User: The target is ribonuclease P protein component 2 from Methanosarcinales.

Target sequence: MKILPPTLREKKRYLTVEIMKDGRINRDRFLRALQDSIKDLFGDVGLSETGLRLLHFDGTRAVVRCTPKMVWAVRAGIATITQIDGVKVSVRVIGIGGTVRSVMEKYVETGSENMSLQLLK

Starting nanobody binder, numbered sequentially along the chain: QLQLVESGGGLVQAGGSLRLSCTASGSADQMGWFRQGPGKEREFVASIYPKRGLEGYVDSVKGRFTISRDNAKNTLYLQMNSLKSEDTAVYYCAAVTYDDDSKTDHWGKGTRVTVSS

Co-folded model of the target and the binder:
Amino acid sequence: MKILPPTLREKKRYLTVEIMKDGRINRDRFLRALQDSIKDLFGDVGLSETGLRLLHFDGTRAVVRCTPKMVWAVRAGIATITQIDGVKVSVRVIGIGGTVRSVMEKYVETGSENMSLQLLK
Amino acid sequence: QLQLVESGGGLVQAGGSLRLSCTASGSADQMGWFRQGPGKEREFVASIYPKRGLEGYVDSVKGRFTISRDNAKNTLYLQMNSLKSEDTAVYYCAAVTYDDDSKTDHWGKGTRVTVSS
């Protein structure tokens, strides 16, 4: 088997977060809050370098994609979120993986929410 | 490309029942139903995770609607009982497939359900 150097392979990281909240928040509000948190900590350049993309949001679980080198920044941005549009929240990373399938099957599908089928518009 | 075709929509009196079907051209990692009522945003109705057999429902339909799947026919069903006027909507079959780096959504064209008083 030929082993490719890690720097030649396209790599991404997928963070699954748990969202504990006292009210309702929607996908766009969550995404905005995470983007703003990362911008507040690391600026527009820092946010851009994360390659942040929201892949799943069902109200209690979200999956975000970022570059491997910026996982630490996304974790920091998540850790500083305490409210979203007046709704008190606690957001924590519950899993990290290298593929969407792995994080969905391991961390999202085990959460058993009736809103787990979250589709992009 | 996964194709989804709904059927079974129609006009029904309040208190009545209707069964929607959705035939898929292949397998999916998640499947479910959404609906869009007049002047409203599309909302989640029910979902199923085929591998785990887990079902989820929006609160307003719990106890009245049942999602199920026939794996041999690649067909998803929504049994709707005790229908109310507020259930009037276009119902969409939806599916999700995973790959290594994305989650791809698939939508049917929808089937109309009208519940009359």
């Amino acid at each position: 088997m030929k082993i490719l150097p890690p720097t030649l392979r396209e790599k991404k990281r997928y963070l699954t977060v748990e969202i504990m909240k006292d009210g309702r928040i929607n996908r766009d509000r969550f995404l905005r809050a995470l983007q703003d948190s990362i911008k507040d900590l690391f600026g527009d350049v820092g946010l851009s370098e994360t390659g942040l993309r929201l892949l799943h949001f069902d109200g209690t679980r979200a999956v975000v994609r970022c570059t491997p080198k910026m996982v630490w920044a996304v974790r920091a941005g998540i850790a500083t979120i305490t409210q979203i549009d007046g709704v008190k929240v606690s957001v924590r990373v519950i899993g990290i993986g290298g593929t969407v399938r792995s994080v969905m099957e391991k961390y999202v599908e085990t959460g058993s929410e009736n809103m787990s089928l979250q589709l992009l518009k | 490309q996964l194709q989804l075709v709904e059927s079974g929509g129609g006009l029904v009196q309040a208190g009545g029942s209707l069964r929607l079907s959705c035939t898929a051209s292949g397998s999916a990692d998640q499947m479910g139903w959404f609906r869009q009522g007049p002047g409203k945003e599309r909302e989640f109705v029910a979902s199923i995770y085929p591998k785990r057999g887990l079902e989820g429902y929006v609160d307003s339909v719990k106890g009245r609607f049942t999602i199920s799947r026939d794996n041999a026919k690649n067909t998803l069903y929504l049994q709707m009982n005790s229908l109310k006027s507020e259930d009037t909507a276009v119902y969409y079959c939806a599916a999700v497939t995973y790959d290594d780096d994305s989650k791809t959504d698939h939508w049917g064209k929808g089937t109309r359900v009208t519940v009359s008083s």

All structures and binding effects discussed here are predicted, not measured.

Binder D99 only grazes target V100 and R101. Is D99G likely to hurt the interaction?

Expert: No, it is predicted to help. G99 forms a backbone-to-backbone hydrogen bond with target R101, while binder D101 gains a hydrogen bond to target Y14 and a salt bridge with target R65. Glycine's flexibility probably lets the loop settle against the target. This becomes the working design.

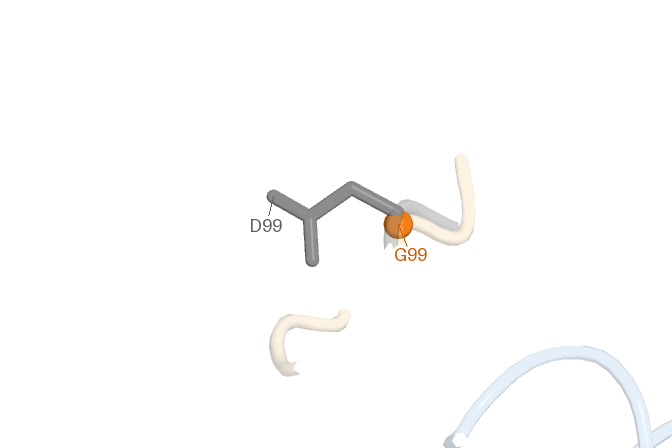
D99G, with no target residue near enough to draw; close-ups show old side chains in gray, new ones in orange and target residues in blue. Only one of the repeated predictions is pictured each time, with dashes for its possible hydrogen bonds; a bond that most other predictions lack is treated as absent in the text.

User: Binder Q30 brushes target S116 and L119, and binder R52 brushes target E105, E109 and T110. What does Q30R+R52F do to binding?

Expert: It weakens predicted binding. R30 forms a salt bridge with target E109 and contacts M115 and L117, while F52 rests against target E105. Removing a positive charge beside these glutamates may outweigh the gains, but neither substitution is tested alone.

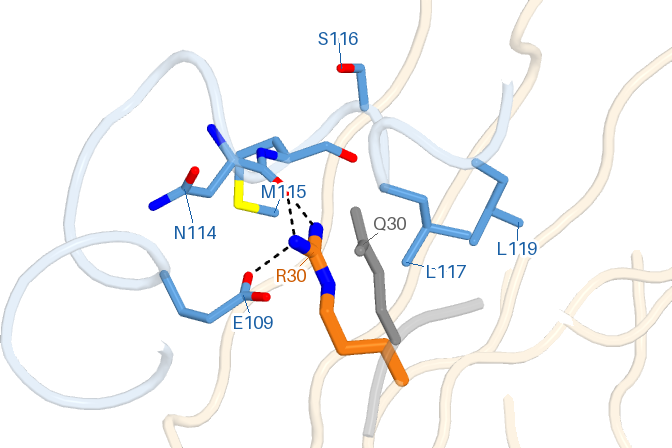
Q30R with target E109, M115 and L117.

User: Binder Y49 lies against target E109 and M115, and binder G99 has its backbone bond to target R101. Does Y49R+G99L enhance binding?

Expert: No, modelled binding falls sharply. R49 hydrogen-bonds to the target backbone at E109 and S112, but L99 loses the backbone bond and the binder shifts. Leucine may not fit the loop shape that glycine allows.

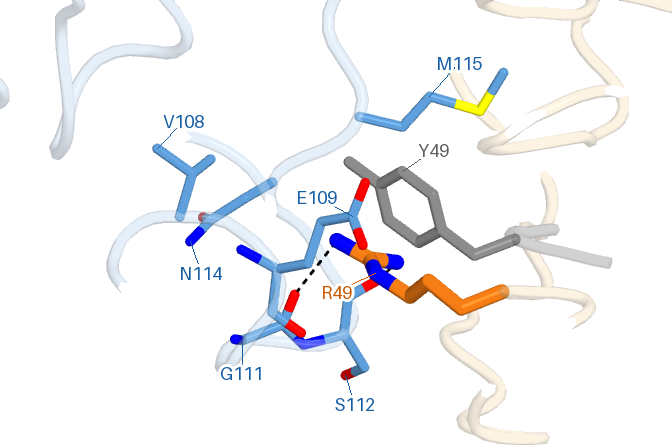
Y49R with target E109, S112 and M115.

User: Binder D29 forms a salt bridge with target R101, near E105. Binder Y98 contacts target R101, M104 and E109, hydrogen-bonding to R101 and E109. Does D29N+Y98H weaken or strengthen the association?

Expert: It is predicted to weaken it greatly, leaving no reliable bound arrangement to inspect. Losing the charge at 29, shrinking the ring at 98, or both could be responsible.

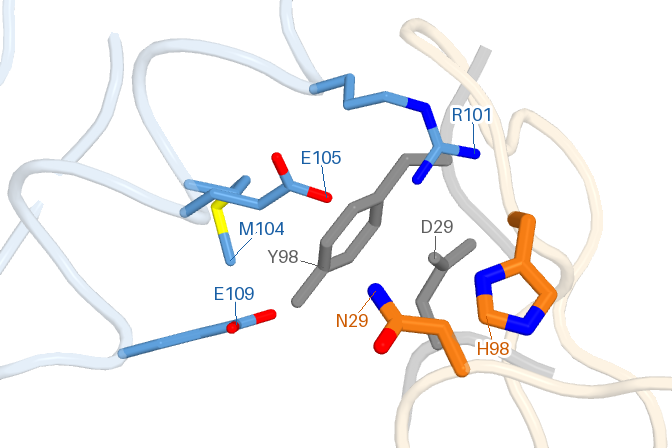
D29N+Y98H overlaid on the working design's pose, with target R101, M104, E105 and E109.

User: Binder D29 pairs with target R101, and binder Y49 meets target E109 and M115. Is D29P+Y49N likely to hurt the interaction?

Expert: Yes, weaker binding is expected. Both new residues only skim the target, and binder F34 loses contact with target L119. Giving up a salt bridge and an aromatic surface together is the likely cost.

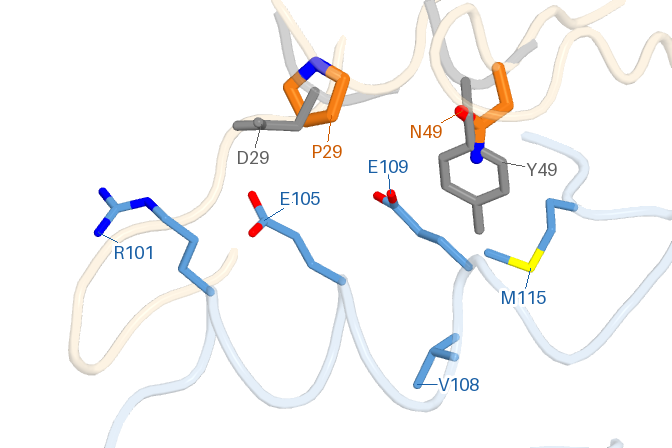
D29P+Y49N with target R101, E109 and M115.

User: Binder L54 rests on target M115, and binder G99 bonds to the backbone of target R101. What does L54K+G99V do to binding?

Expert: Predicted binding drops steeply, with no dependable placement of the binder. Branched valine may restrict the loop at 99, though this pair cannot separate that from the lysine's effect.

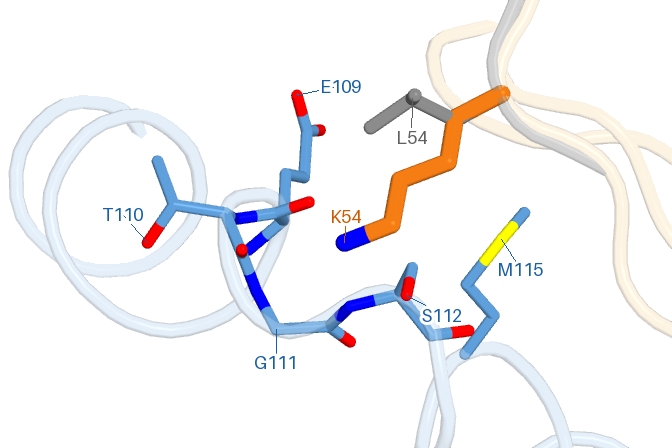
L54K overlaid on the working design's pose, with target E109, S112 and M115.

User: Binder Y98 hydrogen-bonds to target E109, and binder K103 lies against target H56 and M104. Does Y98F+K103Y enhance binding?

Expert: No, it reduces computed binding. Y103 contacts target L55, H56, V100 and M104 and hydrogen-bonds to H56. F98 stays against target R101 and M104 but loses E109, so the missing hydroxyl is a plausible cause.

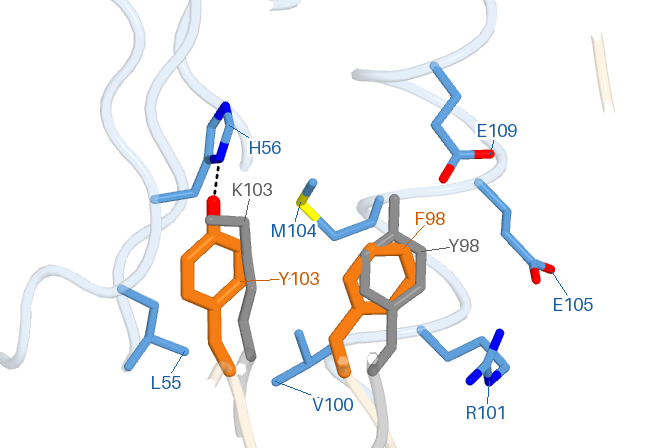
Y98F+K103Y with target L55, H56, M104 and E109.

User: Binder E55 hardly reaches target M115, while binder K103 contacts target H56 and M104. Does E55H+K103Y weaken or strengthen the association?

Expert: It strengthens the predicted association. Y103 again spans target L55, H56, V100 and M104 with a hydrogen bond to H56, and binder R52 gains a bond to the backbone of target E109. An aromatic ring seems to suit that largely nonpolar patch. Binder H55 makes no lasting contact, but removing a negative charge could also help. Both substitutions enter the working design.

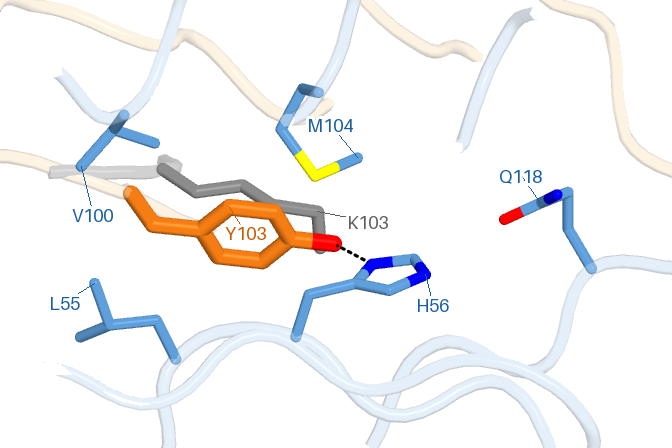
K103Y with target L55, H56, V100 and M104.

User: Binder Y98 now touches target V100, R101, M104 and E109. Is Y98D likely to hurt the interaction?

Expert: Yes, severely, according to the prediction, which finds no trustworthy pose. Aspartate probably fails to fill the ring's space and brings a negative charge toward target E109.

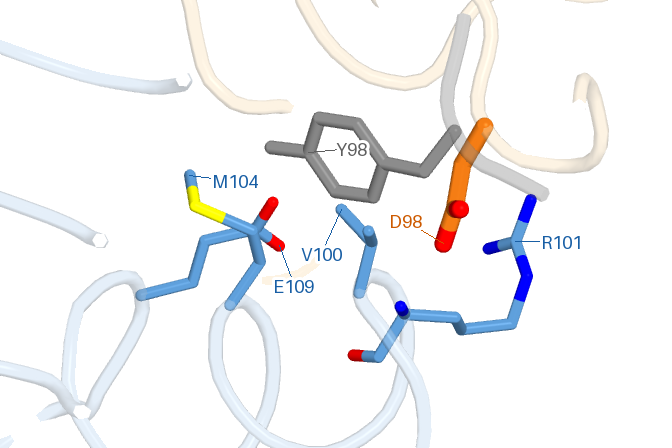
Y98D overlaid on the working design's pose, with target V100, R101, M104 and E109.

User: Binder D100 touches target T99 and bonds backbone to backbone with target V100. Binder D105 grazes target K121. What does D100I+D105M do to binding?

Expert: It greatly weakens modelled binding. M105 reaches target L120, but the backbone bonds from binder positions 99 and 100 both disappear. The new nonpolar contact apparently cannot offset a poorly seated loop.

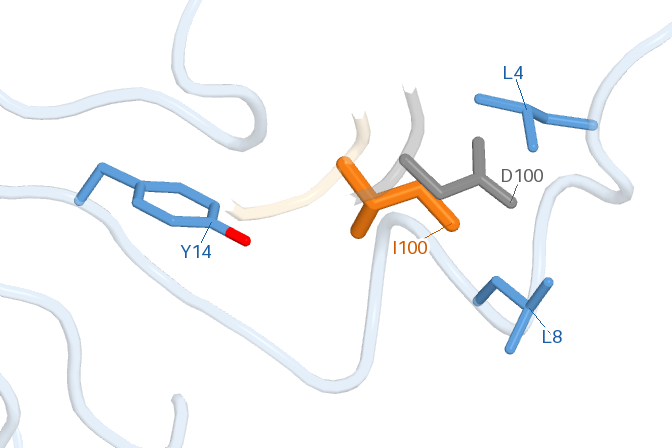
D100I with target L4, L8 and Y14, the earlier binder overlaid on the new pose.

User: Binder Y49 sits against target E109. Does Y49W enhance binding?

Expert: No, predicted binding is essentially unaltered. W49 adds contacts with target H56 and M104, while binder Y98 loses its packing against target E109. These changes may cancel, and the working design keeps Y49.

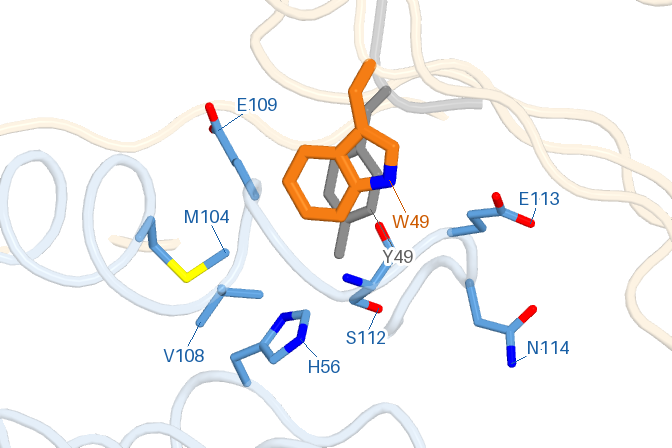
Y49W with target H56, M104 and E109.

User: Binder S102 makes only glancing contact with target V100. Does S102G weaken or strengthen the association?

Expert: It weakens the computed association greatly. G102 is just as peripheral, but binder R52 and G99 lose their bonds to the target backbone, and binder D100 leaves target T99. Serine may support the loop's shape, which an extra glycine would loosen.

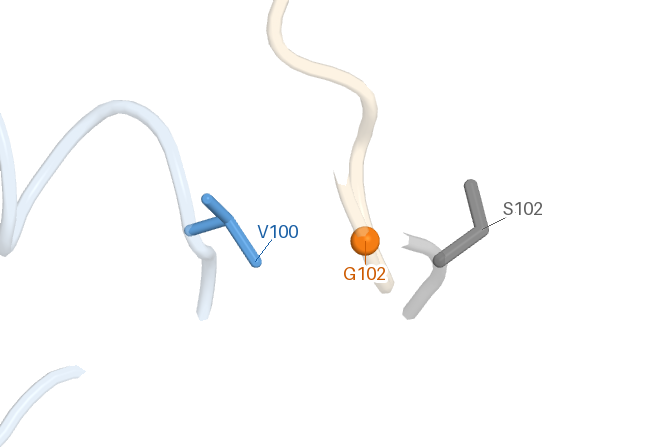
S102G with target V100.

User: Binder G99 bonds to target R101, and binder D105 scarcely meets target K121. Is G99Y+D105Y likely to hurt the interaction?

Expert: Yes, a large loss is predicted. Y105 lies against target L119 and L120, but Y99 lacks the backbone bond, and binder Y98 and Y103 lose target V100 and L55, respectively. This again suggests that a side chain at 99 disturbs the loop.

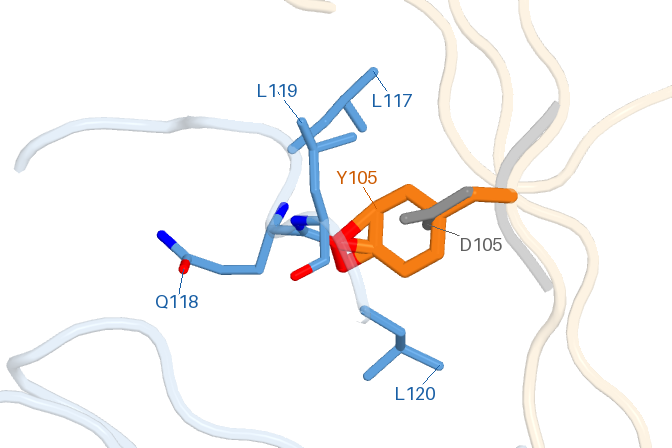
D105Y with target L119 and L120, the earlier binder overlaid on the new pose.

User: Binder R52 leans on target E109 and hydrogen-bonds to its backbone. What does R52S do to binding?

Expert: Nothing notable; predicted binding holds steady. S52 hardly reaches target E109, and binder Y98 also loses packing there. The arginine's contacts seem dispensable in this setting, though the working design retains R52.

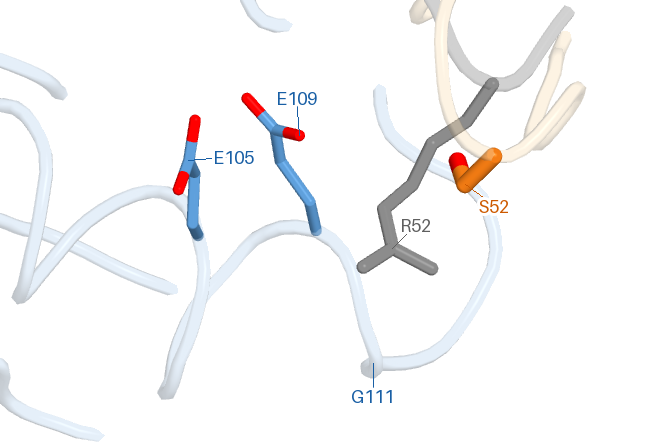
R52S with target E105, E109 and G111.

User: Binder D100 holds target T99 and V100, and binder Y103 covers the patch around target H56. Does D100Y+Y103L enhance binding?

Expert: No, it is expected to reduce binding. L103 touches only target V100, and the backbone bonds at binder positions 99 and 100 are lost. Both thinner packing and poorer loop seating could contribute.

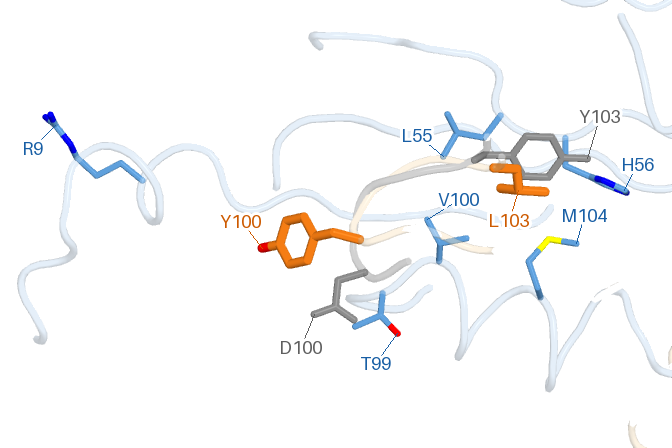
D100Y+Y103L with target H56, T99, V100 and M104.

User: Binder R52 bonds to target E109, while binder H55 has no stable partner on the target. Does R52Y+H55E weaken or strengthen the association?

Expert: It weakens it drastically in the prediction, and no credible complex emerges. Since serine is tolerated at 52, losing arginine alone is an unlikely explanation. Tyrosine's bulk or the combined shift toward negative charge near an acidic target loop may matter.

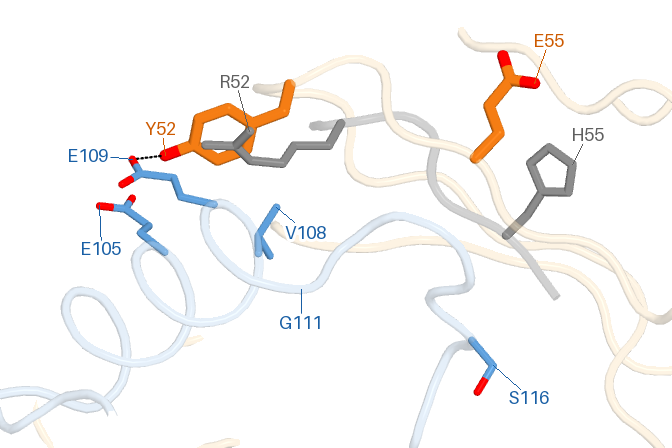
R52Y+H55E with target E105, E109 and S116.

User: Binder Y49 and L54 both rest against target E109. Is Y49L+L54K likely to hurt the interaction?

Expert: No, it is predicted to help. L49 contacts target E109 and M115. K54 hydrogen-bonds to the target backbone at E109 and S112 and touches E113, while binder R52 forms a salt bridge with target E109.

Lysine plausibly suits this acidic loop and its backbone carbonyls, and leucine suits the methionine, though their contributions are not separated. The result also points toward valine as the problem in L54K+G99V. The working design takes both L49 and K54.

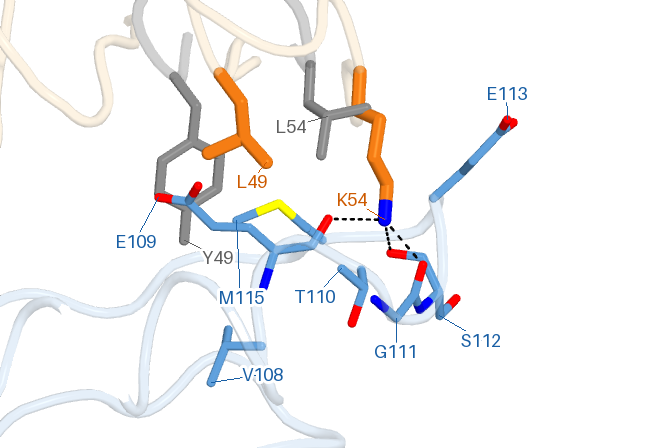
Y49L+L54K with target E109, S112, E113 and M115.

User: Binder D100 contacts target T99 and V100, and binder Y103 spans target L55, H56, V100 and M104. What does D100E+Y103M do to binding?

Expert: It lowers predicted affinity. E100 keeps the backbone bond but loses target T99, M103 retains only target V100 and M104, and binder G99 loses its bond. Preserving charge at 100 and nonpolar bulk at 103 appears insufficient without the matching shapes.

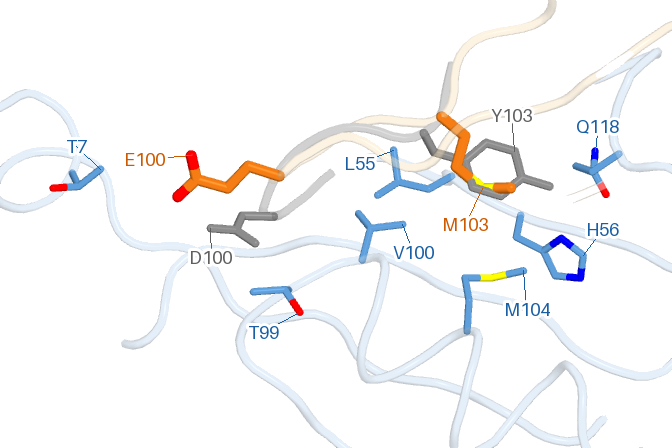
D100E+Y103M with target H56, T99, V100 and M104.

User: Binder K51 forms a salt bridge with target E105, close to R101, and binder D101 hydrogen-bonds to target Y14. Does K51W+D101L enhance binding?

Expert: No, modelled binding is far weaker, and the pose is too uncertain to read. Neither new side chain is suited to reproduce the polar interaction it replaces, so either could be responsible.

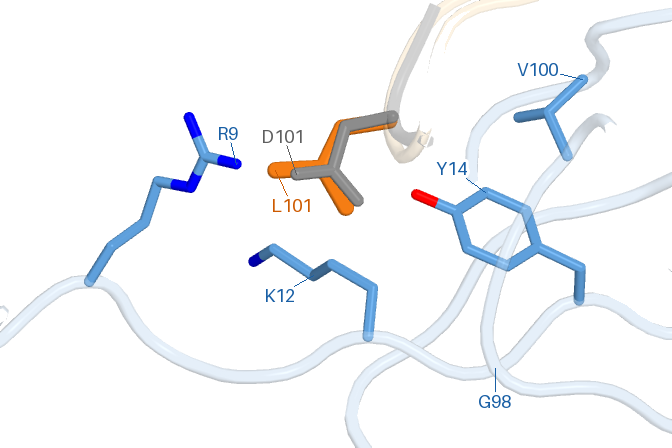
D101L with target R9, K12 and Y14.

User: Which design ranks highest, and what does this target want from a binder?

Expert: The best is Y49L+L54K+E55H+D99G+K103Y, predicted to bind far better than the start, with a confidently modelled interface.

Its sequence: QLQLVESGGGLVQAGGSLRLSCTASGSADQMGWFRQGPGKEREFVASILPKRGKHGYVDSVKGRFTISRDNAKNTLYLQMNSLKSEDTAVYYCAAVTYGDDSYTDHWGKGTRVTVSS

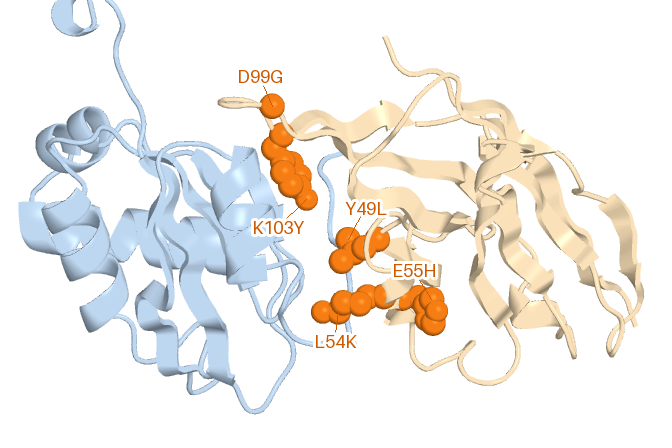
The whole final complex, with the target in pale blue, the binder in pale orange and side chains that differ from the start as orange spheres.

The predictions favor a binder loop at 98 to 103 that pairs its backbone with target V100 and R101. That means glycine at 99 and serine at 102, preferably with D100 against target T99 and D101 bonding to target Y14. Tyrosines suit both ends: Y98 covers target R101 and M104 and bonds to E109, while Y103 covers target L55, H56, V100 and M104.

Along the target's acidic stretch from E105 to E113, the favored design places positive K51, R52 and K54 beside nonpolar L49, with histidine at 55. Positions 49 and 52 show some latitude, since Y49W and R52S are each neutral where tried. Binder D29 pairs with target R101, and binder F34, F44, V96 and W107 provide a nonpolar surface for the target segment from M115 to L119.

The predictions argue against aspartate at 98 or 99 and glycine at 102. Paired substitutions also caution against bulky residues at 99 or 100, replacing either loop tyrosine, and removing the charges at 29, 51 or 101. Extra contacts elsewhere do not rescue predicted binding in designs that lose the loop's backbone hydrogen bonds.